Scientist: The target is an AlpA family transcriptional regulator from Micromonospora, or possibly one domain of it: MSEQGRPAEPEWTTEQVLAWLAEQGRKISRDTWHGYVSRGQAPKPARHVGRTPVWDPGAVERWHAAARRTRAS

The starting design is an antibody Fv: VH: EVQLVESGGALVQPGRSLRLSCAASGFTSNLPEMHWVRQAPGKGLEWVSGIWGYYGNIGYADSVKGRFTISRDNAKNSLYLQVNSLRAEDTALYYCVKLVIIDSDDGDTLKLNYYWGQGTLVTVSS VL: DIVMTQFPLSLPVTPGEPASISCRSSQSLLDLDGFTWLDWYLQKPGQSPQLLIYLASNRASGVPDRFSGSGSGTDFTLKISRVEAEDVGVYYCMQSLGDFTFGQGTRLEIK

The two are predicted to dock like this:
Amino acid sequence: MSEQGRPAEPEWTTEQVLAWLAEQGRKISRDTWHGYVSRGQAPKPARHVGRTPVWDPGAVERWHAAARRTRAS
Amino acid sequence: EVQLVESGGALVQPGRSLRLSCAASGFTSNLPEMHWVRQAPGKGLEWVSGIWGYYGNIGYADSVKGRFTISRDNAKNSLYLQVNSLRAEDTALYYCVKLVIIDSDDGDTLKLNYYWGQGTLVTVSS
Amino acid sequence: DIVMTQFPLSLPVTPGEPASISCRSSQSLLDLDGFTWLDWYLQKPGQSPQLLIYLASNRASGVPDRFSGSGSGTDFTLKISRVEAEDVGVYYCMQSLGDFTFGQGTRLEIK
């Protein structure tokens, strides 16, 4: 339960994905996330709320666990 | 440190088969986007096949459909191309190519690189 | 199928002079997220292709600032502000919106 006693959200917006990744030490920009999704290297949205994409948190977590942060260095 | 090394190219007669391999090192990725691109002697670059996407989507150029099969082994960090029913027009240097999106917290740009190997030569001659 | 067309196919240049290579796609390379999937490569004699420009206008790491890319939609340009002897080779534009498609290549030579 969150601090206000609410259950965790079942699906994540882009901002929630970015916030969760930052908590894992993987701070990336919105453009980087959109690039992964556009390129099909990250999970497709589970669905859209209107025009706003949302993701299954489990899929994002599995994607993060399977992927290494990629850098030219 | 980042390296793609192709192997398996040979001189073969028409109608024979080969298995091309690409070993990737210096990468840690369970979700690779990887491609085969070939270059006939003295000619330009031609995409052959790709395996990409979170879900492992596969594509082939029309010129190789039904004859070539791409696959990957993520545990071995390797890409393969089974090339069957080889023809003279398949003679080429075959490159392994990996597209890597680079994590960045700069909101103004998407950063990426394409890594290429040195190629493995397939010669189809009677 | 996206067709990529380069001009010119042969480009003799004098060292120190500018050079310009054009690339045209048969359809827009802009995706739904606003990325333009057009890349430029240089293949030096005897070497693998080397990425110069990605997403139409971004220089790849280690590429000198005399190289620049521009354009949008279907019309793209690679410019070299001052050609050097090490720039000899074949330049390719490539679309990567779907599968990959390459232009025919532009052979840059020192005259």

How does it sit?

Colleague: Every structure and every effect on binding here is a computational prediction, not a measurement. Numbering runs sequentially along each chain. Binder residues carry VH or VL, and unlabelled ones are the target's.

CDR-H3 lies along the target's G35 to R39 helix and the loop from R26 to S29. VH L99 and VH I101 pack against R39, while VH E33 forms a salt bridge with it. VH D103 pairs with R26. In CDR-H2, VH Y54 rests on A42, P43 and W63, and CDR-L1 covers H34, G35 and S38.

Scientist: Take VH I102D with VL S96N. The isoleucine grazes T32, and the serine's backbone hydrogen-bonds to R39.

Colleague: This mutant ranks far lower than the start, with no reliable pose. Putting a charge in place of a hydrophobic side chain may be costly, but either substitution could be responsible.

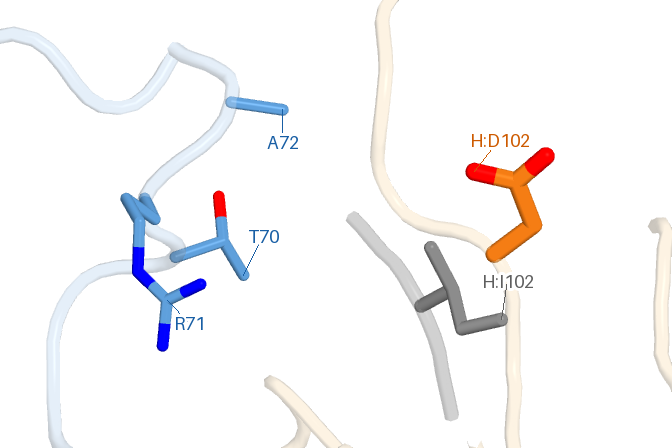
VH I102D near target T70, R71 and A72, with the old side chain gray, the new one orange and target residues blue. These views use one predicted model apiece and draw its polar contacts as dashes; the text counts only contacts that most of the models share.

Scientist: What about VH I101T, VH D103S and VH D106A? VH I101 packs on G35, Y36 and R39. VH D103 bridges to R26, touches I28 and hydrogen-bonds to Y36, and the VH D106 backbone bonds to S29.

Colleague: It ranks much lower, and no binding mode is predicted with confidence. Threonine offers less nonpolar surface and serine cannot form a salt bridge, so two anchors probably weaken together.

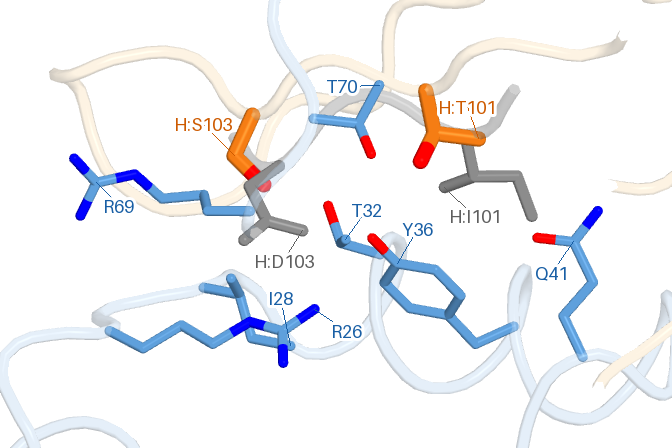
VH I101T and VH D103S laid onto the earlier pose, near target R26, I28 and Y36.

Scientist: And VH G107D with VL D33E? The glycine brushes S29 and D31, and the aspartate lies against H34.

Colleague: That pair ranks higher and becomes the incumbent. VL E33, one methylene longer, packs on S38 as well as H34. VH D107 sits near the like charge of target D31, which looks unfavorable. The glutamate's reach is thus the easier explanation, though neither substitution appears alone.

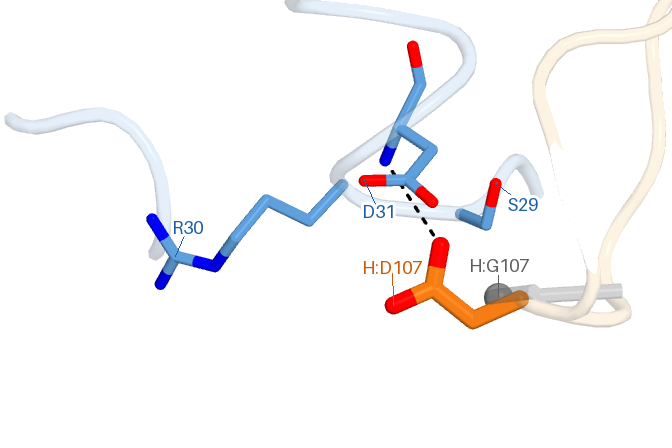
VH G107D beside target S29, R30 and D31.

Scientist: Suppose we add VH S104G and VL D31E. The serine's backbone bonds twice to S29 and also to T32, and the aspartate hydrogen-bonds to S38.

Colleague: The mutant ranks lower than the incumbent. VL E31 still bonds to S38, while VH G104 loses one bond to S29. Glycine's flexibility may loosen the tip of the loop.

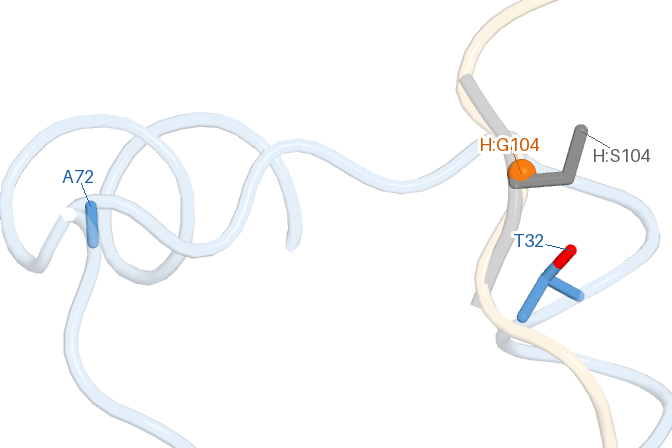
VH S104G near target T32 and A72.

Scientist: How do VH L31N, VH I102D and VL E33D fare? The leucine just reaches Q41, the isoleucine skims T32, and the glutamate packs on H34 and S38.

Colleague: They rank far lower, without a trustworthy pose. VL E33D merely restores the starting residue, so I suspect the two hydrophobic side chains turned polar. VH I102D has now accompanied this result twice.

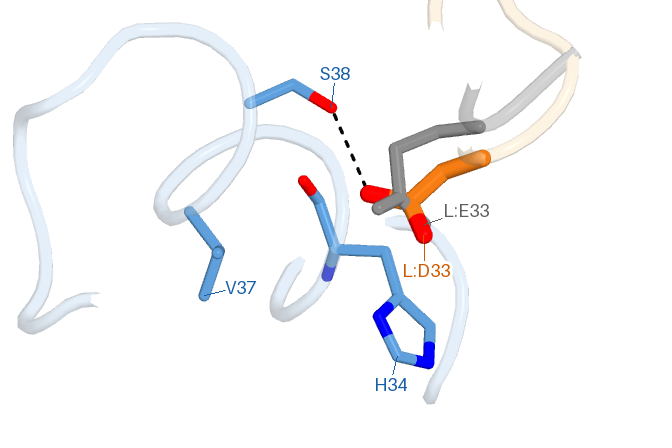
VL E33D beside target H34, V37 and S38.

Scientist: Consider VH L31Y, VH S104R and VH L110I. VH L31 is at the edge of Q41, VH S104 holds S29 and T32 through its backbone, and VH L110 packs on G35.

Colleague: This combination ranks much lower, and its placement is uncertain. Arginine may be too bulky where the backbones meet, though the tyrosine or the differently branched isoleucine could also interfere.

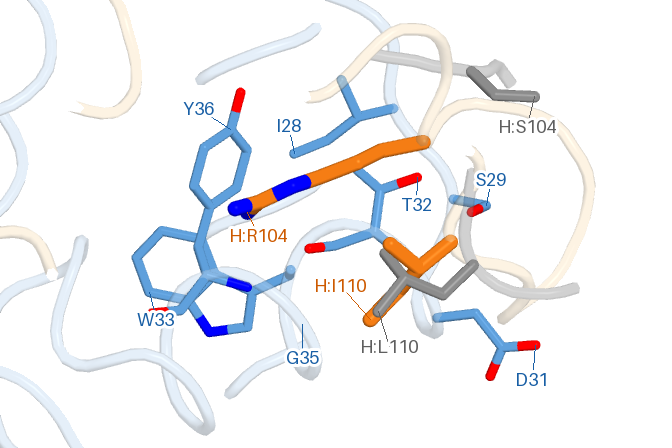
VH S104R and VH L110I overlaid on the earlier pose, near target S29, T32 and G35.

Scientist: What of VH L31S, VH I102L and VL E33D? The old residues lightly touch Q41, lightly touch T32, and pack on H34 and S38, respectively.

Colleague: The result ranks far below the incumbent, with no dependable pose. Such light VH contacts don't explain it. VH L31 and VH I102 may help shape their loops, but their effects are entangled.

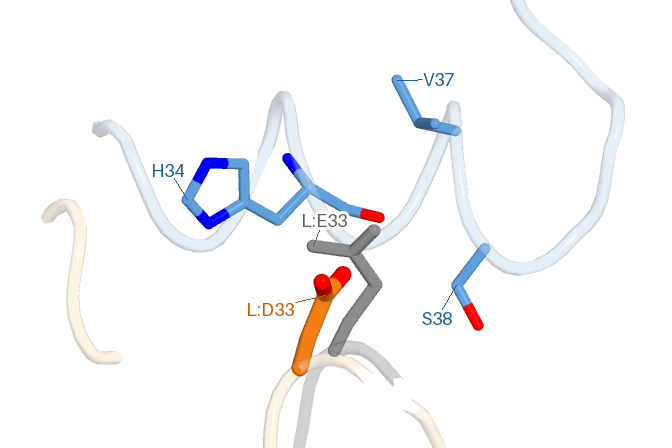
VL E33D placed on the earlier pose, by target H34, V37 and S38.

Scientist: Take VH I101M, VH S104G and VH D107E. In the incumbent, the isoleucine packs on G35 and Y36, the serine bonds to S29 and T32, and the aspartate is near target D31.

Colleague: These rank much lower. VH M101 packs on Y36, R39 and Q41 but leaves G35. VH G104 loses its bonds to S29, VH E107 only grazes that residue, and VH D105 comes off K27. New hydrogen bonds appear elsewhere, including VH Y114 to R39, but apparently cannot offset the looser hold on the target's loop.

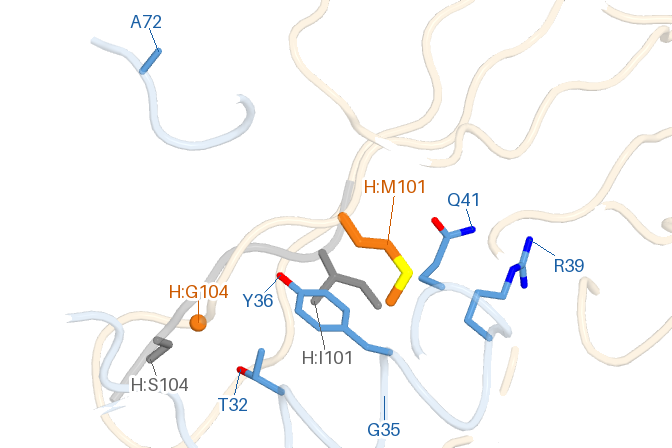
VH I101M and VH S104G near target T32, G35, Y36, R39 and Q41.

Scientist: And VH Y55F with VH D103S? The tyrosine packs on P43 and K44 and bonds to the K44 backbone. The aspartate pairs with R26, bonds to Y36, and touches I28 and T70.

Colleague: Far lower is where this one ranks, and no convincing pose emerges. Phenylalanine lacks the hydroxyl and serine lacks the charge, so polar anchors in two separate loops are probably lost.

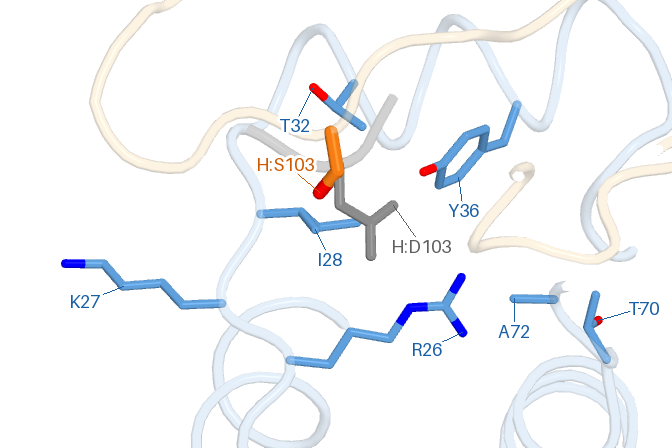
VH D103S with target R26, I28, Y36 and T70.

Scientist: What happens with VH N30S, VH I101T and VL F35L? The asparagine now only skims A66, A67 and R68. The isoleucine covers G35 and Y36, and the phenylalanine covers H34, G35 and S38.

Colleague: The mutant ranks much lower and cannot be placed confidently. Target G35 has no side chain, leaving a flat patch of helix, and shrinking two residues that cover it plausibly spoils the fit.

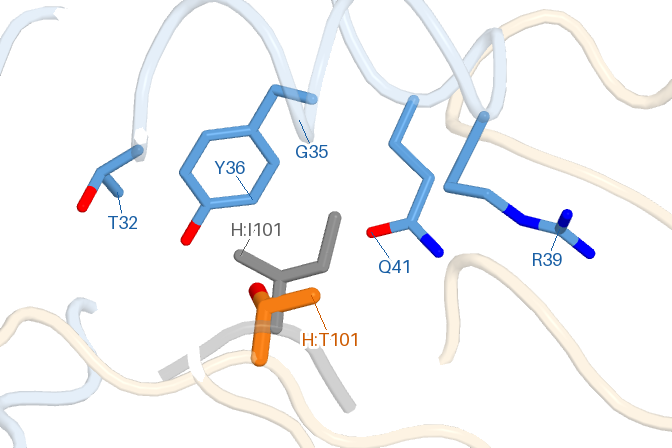
VH I101T superposed on the earlier pose, near target G35, Y36 and R39.

Scientist: How about VH T28A and VH D107Y? The threonine hydrogen-bonds to the R69 backbone, and the aspartate neighbors target D31.

Colleague: It ranks about level, so the incumbent stays. VH A28 loses the bond and only brushes R69 and T70, while VH Y107 removes the like-charge pairing and packs on S29. A loss and a gain may cancel, or both may matter little.

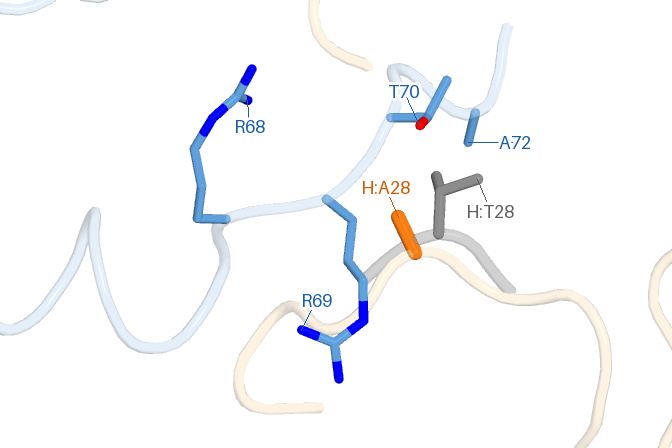
VH T28A near target R68, R69 and T70.

Scientist: Then VH I102A with VH D107F? The old residues graze T32 and sit near target D31, respectively.

Colleague: Together they rank lower. VH A102 barely reaches T32 and Y36, and VH F107 barely reaches S29 and D31. Extra hydrogen bonds form from VH D103 to Y36 and from VL E33 to H34, so the contacts don't explain the drop. Alanine may support the loop less well.

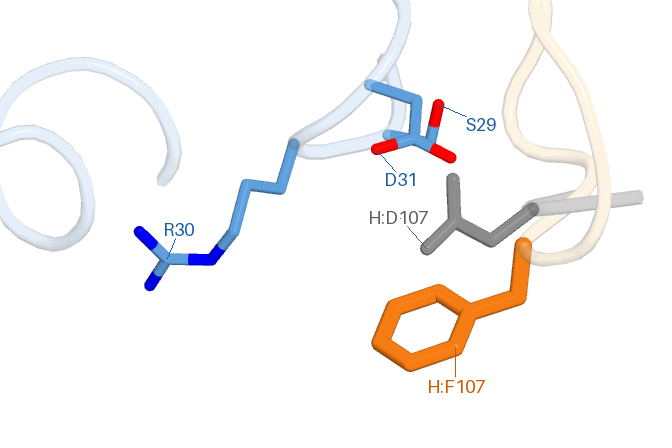
VH D107F beside target S29, R30 and D31.

Scientist: Consider VH P32G, VH W52N and VH G53L. The proline has no persistent contact, the tryptophan skims R39 and G40, and the glycine skims G40 and Q41.

Colleague: This mutant ranks higher and takes over as the incumbent. VH N52 hydrogen-bonds to the backbone of R39 and G40. VH G32 brushes Q41, and VH L53 has no lasting contact. VH Y55 shifts from P43 to G40 and gains a bond to the A42 backbone, VH S29 bonds to the R68 backbone, and VH Y54 gives up its backbone bond with G40. A small amide seems to suit the exposed backbone at the helix end better than a bulky ring, though the credit belongs to the trio.

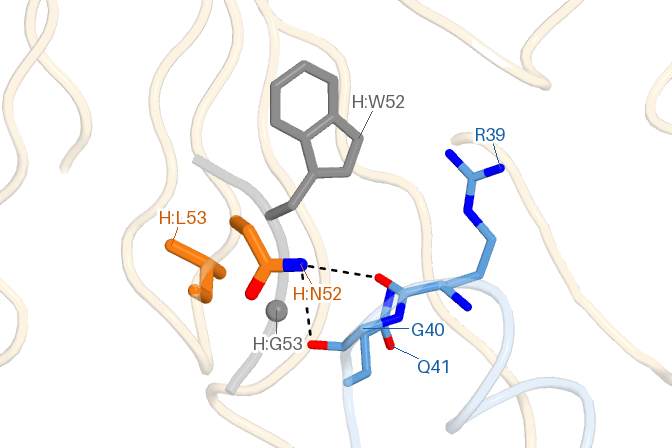
VH W52N and VH G53L beside target R39, G40 and Q41.

Scientist: On that incumbent, what do VH G32A and VH S104R do? The glycine lightly touches Q41, and the serine's backbone bonds to S29 and T32.

Colleague: They rank far lower. The binder adopts a different pose, with VH A32 grazing G50 and VH R104 making no steady contact. Both mutants carrying this arginine fare badly, consistent with a tight space, although the added methyl at VH 32 could contribute.

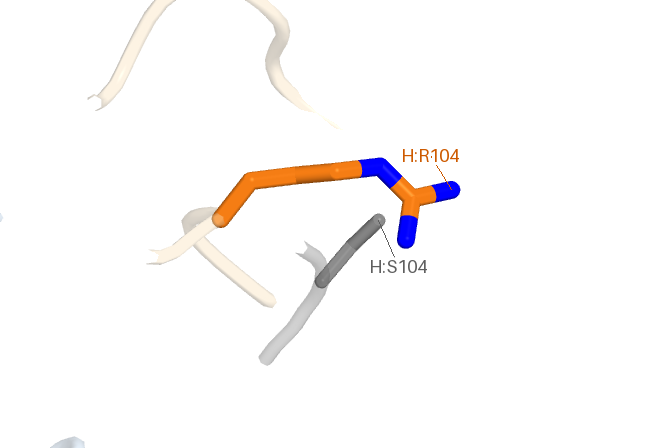
VH S104R with the old binder laid onto the new pose, and no target residue close enough to draw.

Scientist: Take VH E33Y, VH Y55S and VH D106S. The glutamate bridges to R39, the tyrosine packs on G40 and bonds to the A42 and K44 backbone, and the aspartate's backbone bonds to S29.

Colleague: This set ranks below the incumbent. VH Y33 only skims R39 and Q41, VH S55 barely meets G40, and VH L99 comes off R39. VH S106 keeps its bond, and VH D107 gains one to the target D31 backbone. Losing the salt bridge and the tyrosine's reach is the likely cost.

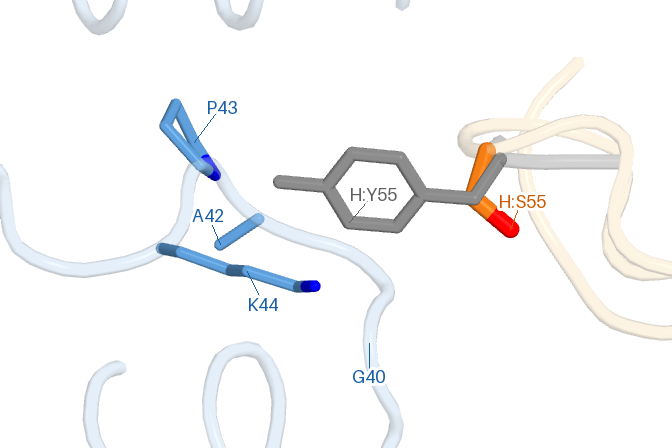
VH Y55S near target G40, A42, P43 and K44.

Scientist: And VH E33D, VH D106R and VL F35M? The first two contact R39 and S29 as before, and the phenylalanine packs on target D31, H34, G35 and S38.

Colleague: The mutant ranks lower. VH D33 keeps the salt bridge and adds a bond to Q41, and VH R106 keeps its backbone bond. VL M35, however, covers only H34 and G35. Hydrogen bonds also reshuffle, with those to the A42, R68 and R69 backbone lost and others to Y36, Q41 and T70 gained. Methionine probably replaces the flat ring poorly, though the shorter acid may also shift CDR-H1.

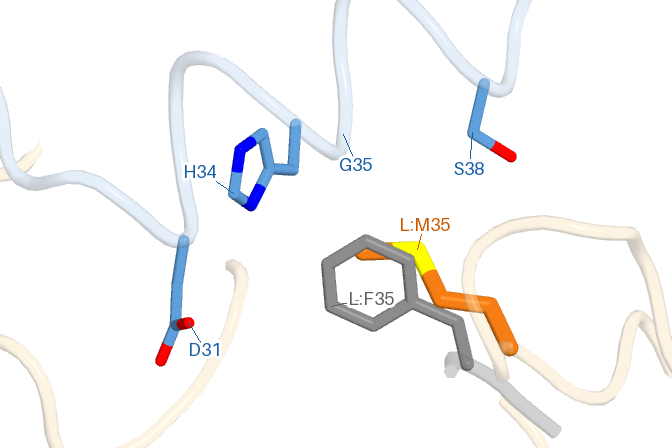
VL F35M against target D31, H34, G35 and S38.

Scientist: What about VH L99D with VH V100L? The leucine packs on R39 and the valine on T70.

Colleague: That ranks much lower. VH D99 gains a salt bridge to R39 and a hydrogen bond to Q41, while VH L100 barely meets T70. R39 already has VH E33 as a partner, so a second acid may not repay the cost of shedding water and losing nonpolar packing. The change at VH 100 may share the blame.

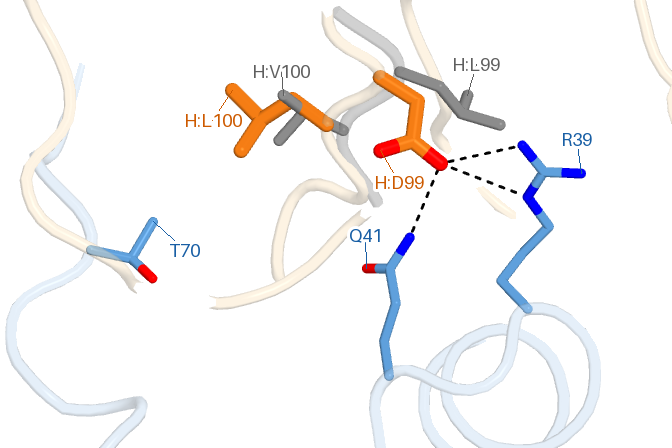
VH L99D and VH V100L near target R39, Q41 and T70.

Scientist: Which design is best overall?

Colleague: The one carrying VH P32G, VH W52N, VH G53L, VH G107D and VL D33E. It ranks far higher than the start and has a confidently predicted interface: VH: EVQLVESGGALVQPGRSLRLSCAASGFTSNLGEMHWVRQAPGKGLEWVSGINLYYGNIGYADSVKGRFTISRDNAKNSLYLQVNSLRAEDTALYYCVKLVIIDSDDDDTLKLNYYWGQGTLVTVSS VL: DIVMTQFPLSLPVTPGEPASISCRSSQSLLDLEGFTWLDWYLQKPGQSPQLLIYLASNRASGVPDRFSGSGSGTDFTLKISRVEAEDVGVYYCMQSLGDFTFGQGTRLEIK

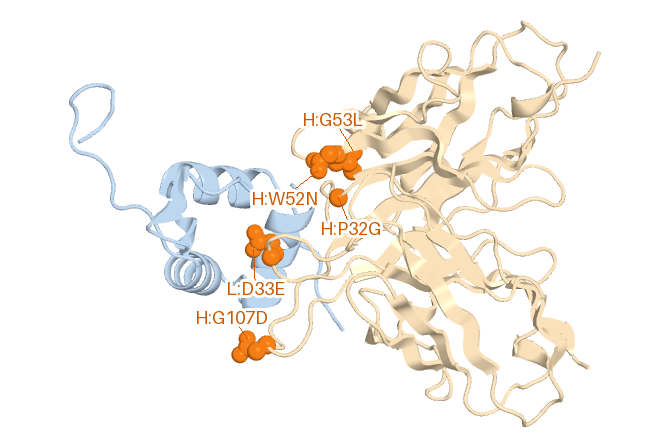
The final complex, with the target pale blue, the binder pale orange and side chains that differ from the start as orange spheres.

Scientist: So what does this target want from a binder?

Colleague: The substitutions all come in groups, so individual roles are inferred. The predictions favor surrounding R39 with one acid, VH E33, and nonpolar packing from VH L99, VH I101 and VL W37. The helix face around G35 suits the ring of VL F35, with VL E33 reaching H34 and S38.

They also favor hydrogen bonds to exposed backbone from R39 to K44, supplied by the amide of VH N52 and the hydroxyl of VH Y55, beside the packing ring of VH Y54. Across the site, R26 and Y36 suit an aspartate at VH 103, and S29 and T32 suit a serine at VH 104. VH L31 and VH I102 are best kept, since the final model packs them on W63 and A67 and on T70 and A72, respectively. VH 106 keeps its backbone bond with varied side chains, and VH 107 shows no clear preference.

The predictions argue against glycine or arginine at VH 104, smaller side chains over G35, and trading hydrophobic CDR-H3 residues for acids, even when a new salt bridge forms.